Minibinder variants against a cyanobacterial IS200-like transposase domain protein

The surface covered by the binder had two parts: a helical patch of tryptophans, histidine and lysines, and a largely nonpolar stretch near the target's C-terminus. The target was a transposase IS200-like domain-containing protein from Cyanobacteriota, and the 64-residue minibinder met it mainly through its second and third helices.

Target sequence: MPRKPRQLLPQYSDHVTCRCNNREFRLTRLQCRQVFLFALKKALDKFGFKLYALCIMSNHIHYLLEPSIREDLPKIMHWLNWYTAMCFNQMLNRTGHFWEKRYHSTGFENTDKKRALNTLRYIHANPKAANMQSGFFYDFSNYGTYDRLTDDGLTKWHPAFLSLGKTLDECAKNYRKFCHKYKPRPKPEKRSRWGSRFLPKVKKKKKNKVSPGQMRLPWADWEPPSNLVAEVARQFVLANCYDPEAAMKFFDDQ

Starting binder: MKFFSKIWKEVAEKLKGKSPEEQIDILFDKHFEVYNSKEYSEEEKERIMFEADFLMFLLYLKIE

Predicted starting complex, target first:
């Protein structure tokens, strides 16, 4: 039976979470976060998706993004995780899987304003909820791009954000107000055989001054060494090929 | 030279006349196709994906 031609009219956003394998805190090094932003720029240029939100935590990453074709999301994420795992394993002298095998993804239409705004705020609130920051500004999220209306060459503002006012200044003001209403999810009470003294405590927020890196994603502030990918490739070939010159003939004879 | 999986004969035709950068893109597309395939066992997927990665890495060395 012939199918009706598909017309891709609805624009979808996908909230994606990728976690380090075995829940390990593998993203604690500044250089790994910088390499990730560089790889993300390469993925954006290669696949043409829109990045609405990003937050790099020490053991996981949150995205809100829109592929040009929604069905491309798995390919985009596989490429990005493949590329970054290659770099990180070399940098950290590790082997094995860097990321959990499956990313988590939840999609919604861009016109679902409530869902989009809640998701944007949730992603941007991650450092605050983890007591890493007293507010929403964070070097490895794009909250500052929304709050200060900066252009970091990575971020596109979500249509739901743009609907918050008649001007960009109104949108930023209204989003800031919306974020300041954020209530962290209460942590479950933990019981131990030592009593309730181990209950989580709400920490006082520290004031943070906003730095230039907190106003935009700092992907352009760092370049990986030019030989990073080549060194990974050299080590892989040496480990797995007795005669790499003969293997290169595959390409020359083709 | 070691044998690669039989699928590389078909892929090799697609690589003809392409730049190394384009060849890397074609090889990644095959890697991803195999990753999602139901046609192969897990062992076959691992071998074919490894072969794709190996060929891509050779190209990265050539570009350097």
């Amino acid at each position: 039976m012939p199918r009706k031609p598909r017309q891709l009219l609805p624009q979808y956003s996908d909230h994606v979470t990728c976690r380090c394998n075995n829940r390990e805190f593998r993203l604690t090094r500044l250089q790994c976060r910088q390499v990730f932003l560089f790889a993300l720029k390469k993925a954006l240029d290669k696949f043409g998706f829109k990045l609405y939100a990003l937050c790099i935590m020490s053991n996981h990453i949150h995205y809100l993004l829109e592929p040009s074709i929604r069905e491309d999301l798995p390919k985009i994420m596989h490429w990005l995780n493949w590329y970054t795992a290659m770099c990180f394993n070399q940098m950290l002298n590790r082997t094995g899987h860097f990321w959990e095998k499956r990313y988590h993804s939840t999609g919604f239409e861009n016109t679902d304003k409530k869902r989009a705004l809640n998701t944007l705020r949730y992603i941007h609130a991650n450092p605050k909820a983890a007591n890493m920051q007293s507010g929403f500004f964070y070097d490895f999220s794009n909250y500052g791009t929304y709050d200060r209306l900066t252009d970091d060459g990575l971020t596109k503002w979500h249509p739901a954000f743009l609907s918050l006012g008649k001007t960009l200044d109104e949108c930023a003001k209204n989003y800031r107000k919306f974020c300041h209403k954020y209530k962290p999810r209460p942590k479950p009470e933990k019981r131990s055989r030592w009593g309730s003294r181990f209950l989580p405590k709400v920490k006082k927020k520290k004031k943070n001054k906003v730095s230039p890196g907190q106003m935009r994603l700092p992907w352009a502030d760092w370049e990986p060494p030019s030989n990073l990918v080549a060194e990974v490739a050299r080590q892989f070939v040496l480990a797995n090929c007795y005669d790499p010159e003969a293997a290169m003939k595959f390409f020359d004879d083709q | 030279m070691k044998f690669f999986s039989k699928i590389w004969k078909e892929v090799a035709e697609k690589l003809k006349g392409k730049s190394p950068e384009e060849q890397i893109d074609i090889l990644f597309d095959k890697h991803f196709e195999v990753y999602n395939s139901k046609e192969y066992s897990e062992e076959e997927k691992e071998r074919i994906m490894f072969e794709a990665d190996f060929l891509m890495f050779l190209l990265y060395l050539k570009i350097e």

All structures and binding effects here were predicted by a model, and experiments might show otherwise. Each trial was made from, and compared with, the best design so far, called the template. Mutations are always in the binder.

1. Y35E replaced a helix 2 tyrosine that rested against target H78. Computed binding went down sharply, and the binder could no longer be placed reliably. A short, charged glutamate probably could not cover the histidine as the aromatic ring had.

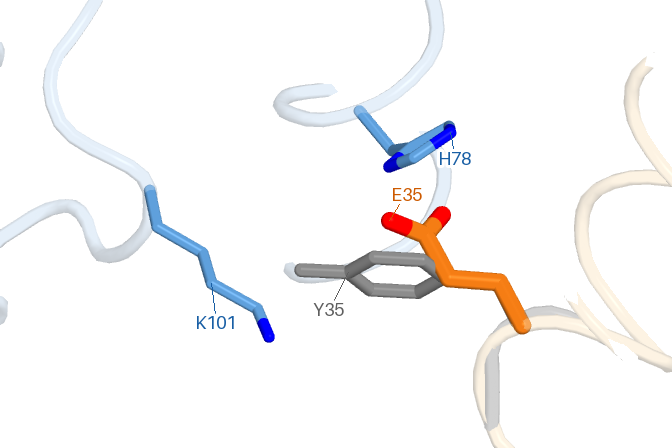
Y35E beside target H78 and K101, with the old side chain in gray, the new one in orange and target residues in blue. Throughout, dashed lines are the polar contacts of just the one model drawn; the discussion ignores those that don't recur across predictions.

2. M1Q and D29P were made together. M1 had touched target F250, and D29 in helix 2 had formed a salt bridge with target K75. The pair came out behind in the prediction, with no dependable binding position. Proline removes the charge and tends to disrupt helices, while glutamine is a more polar partner for phenylalanine, so either could have contributed.

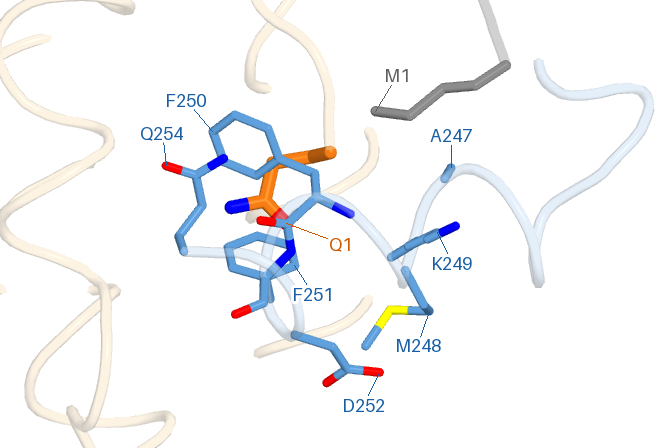
M1Q near the target's C-terminal residues, including K249, F250 and F251.

3. L59I altered a helix 3 leucine lying against target F251. Computed binding was essentially unchanged, and the template was kept. Isoleucine still reached F251, while binder L27 lost that residue and binder F3 picked up target F250. Either branched shape seemed to serve here.

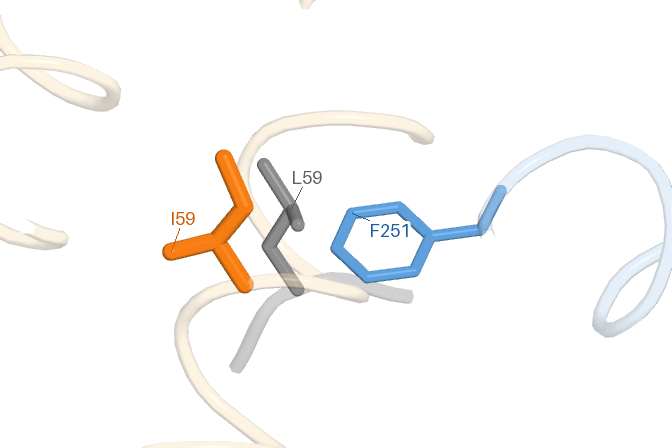
L59I next to target F251.

4. F28L changed the helix 2 phenylalanine nestled among target K75, H78, W79 and W82. The predicted effect was strongly negative, and the model found no convincing arrangement of the complex. Leucine is also hydrophobic, so this site likely depended on the size and flat face of the ring.

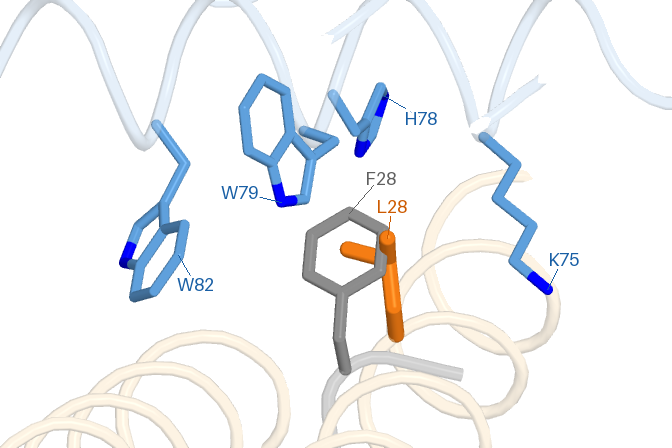
F28L among target K75, H78, W79 and W82.

5. F32L and F54Y touched both parts of the interface. F32 in helix 2 had covered target P74, K75 and H78, and F54 in helix 3 had met target F236, V237, C241 and A247. The variant was far inferior by the score, and its placement was uncertain. Losing a ring at 32 or bringing a hydroxyl into nonpolar surroundings at 54 might explain this, but the two were not separated.

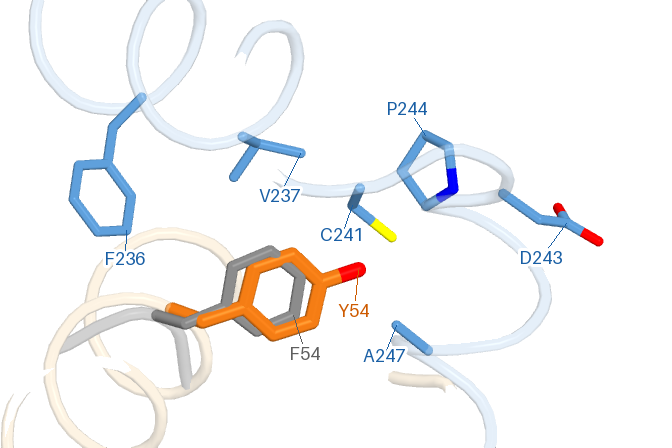
F54Y with target F236, V237, C241 and A247.

6. F54K changed only the phenylalanine facing target F236, V237, C241 and A247. It was predicted to destabilize the complex. The binder moved to a different position, where K54 lay against target W219. The original nonpolar patch presumably offered little to compensate for burying a charge.

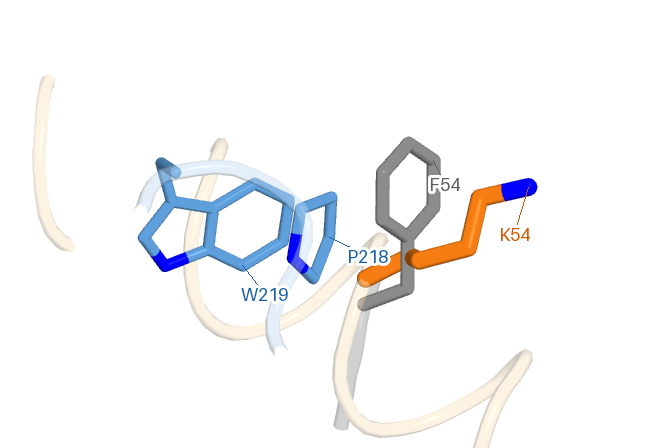
F54K with target P218 and W219.

7. F32E put an acid in place of the ring covering target P74, K75 and H78. It came out far behind in the prediction, without a reliable bound structure. Although glutamate could in principle pair with K75, nonpolar coverage of this patch apparently mattered more.

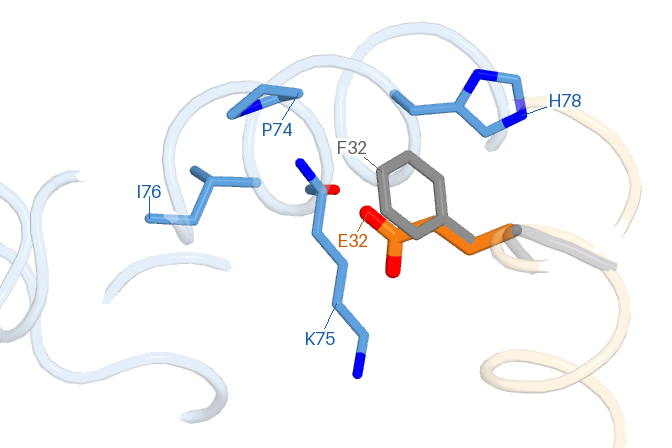
F32E beside target P74, K75, I76 and H78.

8. F32W enlarged the same ring over target P74, K75 and H78. The predicted effect was neutral, so the template stayed. Tryptophan kept all three partners, though binder A12 lost touch with target Q254. The site seemed to accept a larger aromatic without rewarding it.

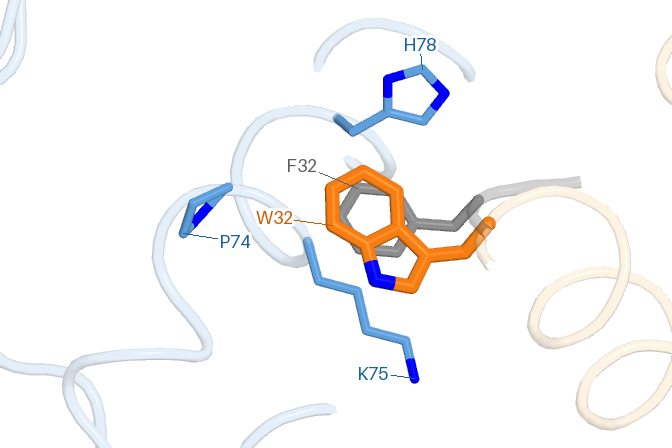
F32W with target P74, K75 and H78.

9. W8P and L61I were combined. W8, in a loop, had only grazed target F250, whereas L61 in helix 3 had sat against target A233, R234 and V237. Computed binding went up, and both mutations entered the template. P8 made no lasting target contact, and I61 kept the leucine's partners. Binder F3 gained target A247, while binder A12, L15 and F54 lost target Q254, F251 and A247, respectively. Proline may have reshaped the N-terminal loop, or isoleucine may have fitted more snugly; neither could be credited alone.

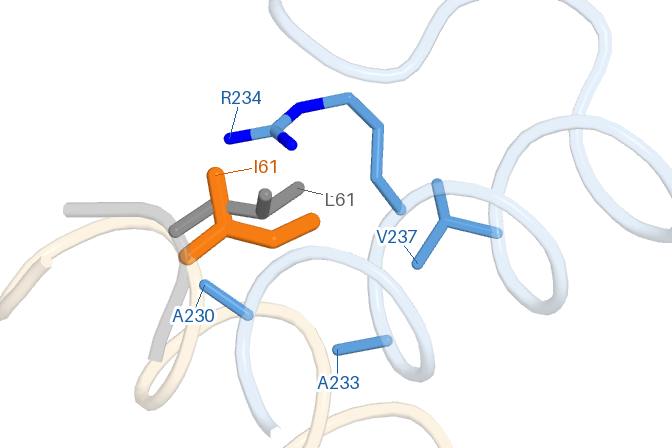
L61I near target A230, A233, R234 and V237.

10. F54W enlarged a ring that now contacted target F236, V237, N240 and C241. The result was inferior by the score. W54 traded N240 for target A247, and binder L15 came away from target F250. Extra bulk here may have disturbed the neighboring packing.

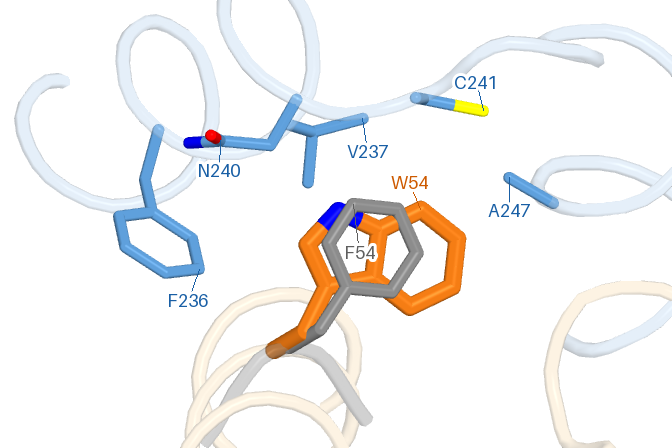
F54W among target F236, V237, N240, C241 and A247.

11. F3D was paired with F32W. The loop residue F3 had leaned on target A247, and F32 on target P74, K75 and H78. Computed binding fell steeply. The binder shifted position, with W32 keeping those partners and D3 finding no steady one. Since F32W alone had been neutral on the earlier template, the charge replacing the ring at position 3 was the likelier cause.

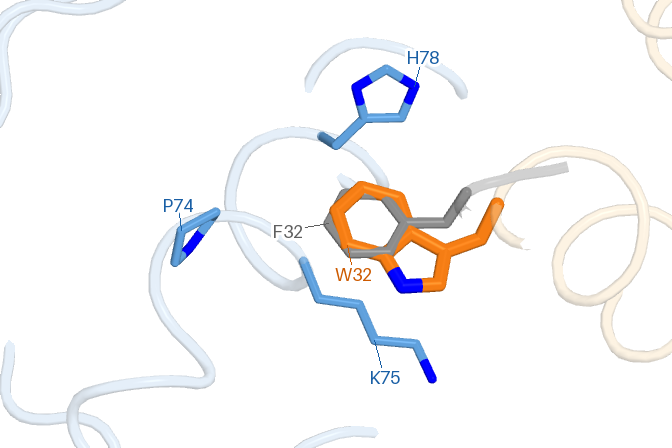
F32W alongside target P74, K75 and H78.

12. I61M replaced the isoleucine against target A233, R234 and V237. The predicted effect was negative. Methionine held no consistent contact, binder F3 lost target A247, and binder L15 and L55 both lost target F250. Leucine and isoleucine had each engaged this spot, suggesting that a compact, branched side chain sat there better than a flexible one.

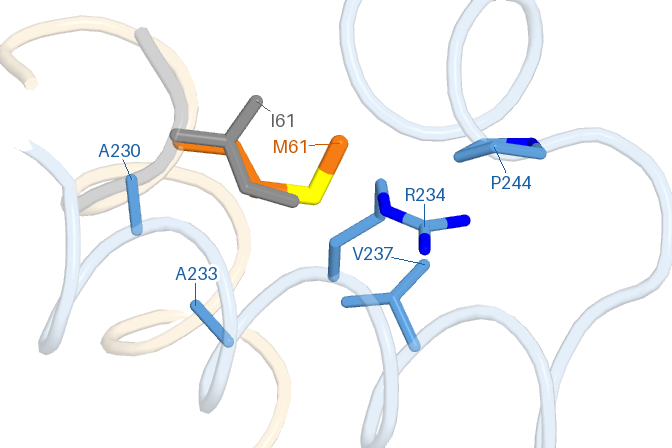
I61M with target A230, A233, R234 and V237.

13. F57M exchanged the helix 3 ring that touched target M86, A233 and F236, where the two parts of the surface met. It was predicted to stabilize the complex and was carried forward. M57 kept those partners and added target W82, although binder I61 lost target V237. Methionine's flexibility probably let it follow this junction more closely than a rigid ring could.

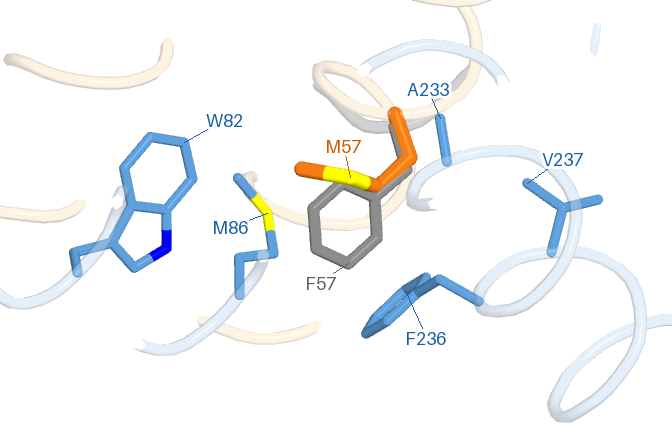
F57M among target W82, M86, A233, F236 and V237.

14. I7D changed a loop isoleucine that only brushed target F250. The variant finished far behind in the prediction. The binder sat differently on the target, and D7 had no stable partner. So light a contact hardly explained the loss, though a charge may have unsettled the hydrophobic N-terminal segment.

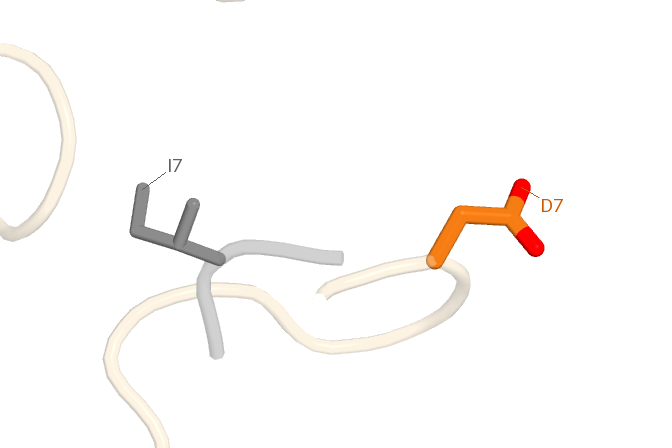
Close-up of the binder mutation I7D.

15. E64F replaced the binder's last residue, which touched target N227 and A230 and formed a salt bridge with target R234. Computed binding went down. F64 lay against target V229 and A230, and binder I61 regained target V237. The added nonpolar contact apparently did not repay the lost charge pair.

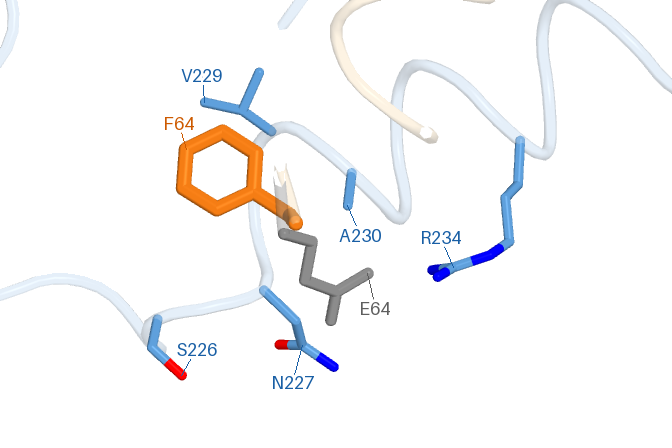
E64F near target N227, V229, A230 and R234.

16. A12L enlarged a helix 1 alanine in marginal contact with target Q254. It came out level in the prediction and was not kept. Leucine found no regular partner, although binder I61 again reached target V237. Position 12 seemed too peripheral for the extra bulk to matter.

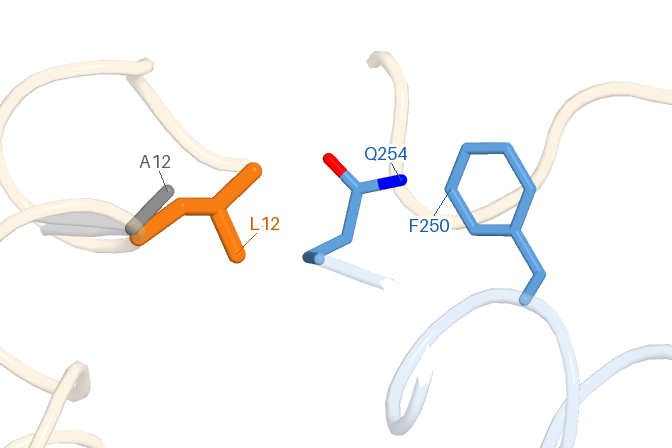
A12L with target F250 and Q254.

17. D53L replaced a helix 3 aspartate lying against target W82. It was predicted to destabilize the complex severely, and no trustworthy bound arrangement emerged. Aspartate can accept a hydrogen bond from the tryptophan ring NH and leucine cannot, so this contact may have been polar in character despite its aromatic setting.

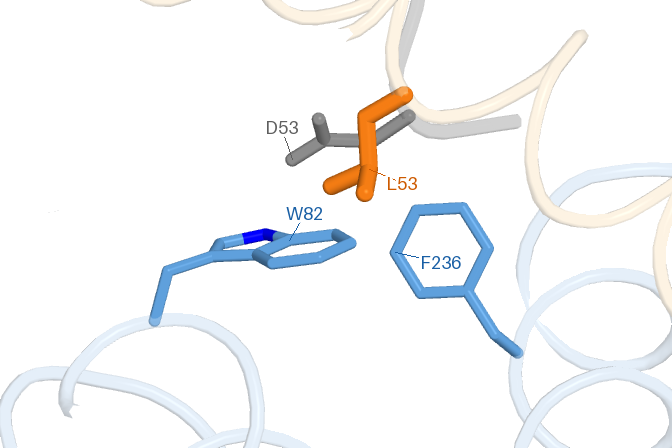
D53L beside target W82 and F236.

18. F54I substituted the phenylalanine then touching target F236, V237 and C241. The variant was superior by the score and became the template. I54 met target N240 and C241. Binder F3 gained target D243, binder I61 regained target V237, and binder D53 moved its packing from target W82 to F236. A smaller, still nonpolar side chain may have let helix 3 settle better, consistent with the setbacks from tryptophan and lysine.

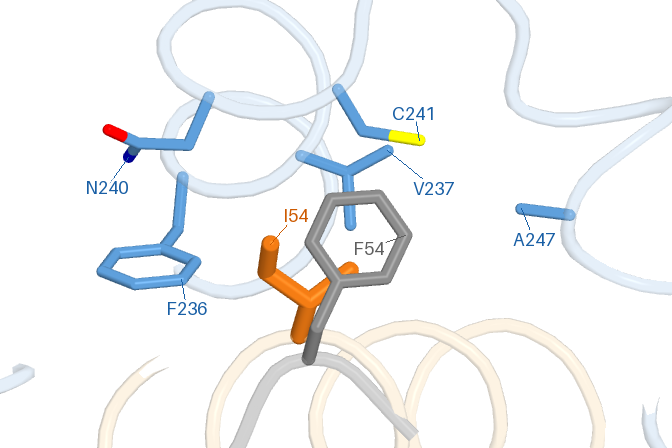
F54I among target F236, V237, N240, C241 and A247.

The best design overall came from trial 18 and carried W8P, F54I, F57M and L61I. It came out far ahead of the start in the prediction, with a confidently modelled interface.

Final binder: MKFFSKIPKEVAEKLKGKSPEEQIDILFDKHFEVYNSKEYSEEEKERIMFEADILMMLLYIKIE

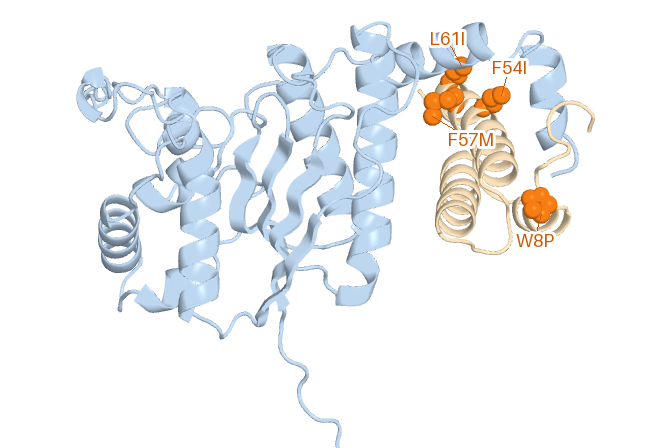
The whole final complex, with the target in pale blue, the binder in pale orange and side chains that differ from the start as orange spheres.

On binder helix 2, the predictions favored aromatic rings at 28, 32 and 35, gathered around target H78. Leucine at 28 and glutamate at 32 or 35 were very costly, while tryptophan was tolerated at 32. Binder D25 and D29 flanked these rings with salt bridges to target K46 and K75, though neither was tested alone.

On helix 3, the predictions favored nonpolar side chains of moderate size: isoleucine at 54 over phenylalanine, tryptophan or lysine, methionine at 57 to span target W82 and F236, and a branched residue over methionine at 61. Two binder acids fared better than their hydrophobic replacements: D53, which hydrogen-bonded to target W82 in the final model, and E64, near target R234, although that salt bridge was absent from the final model. In the N-terminal loop, the predictions favored keeping F3 and I7 hydrophobic against target A247 and F250, and avoiding aspartate at 7 and probably at 3.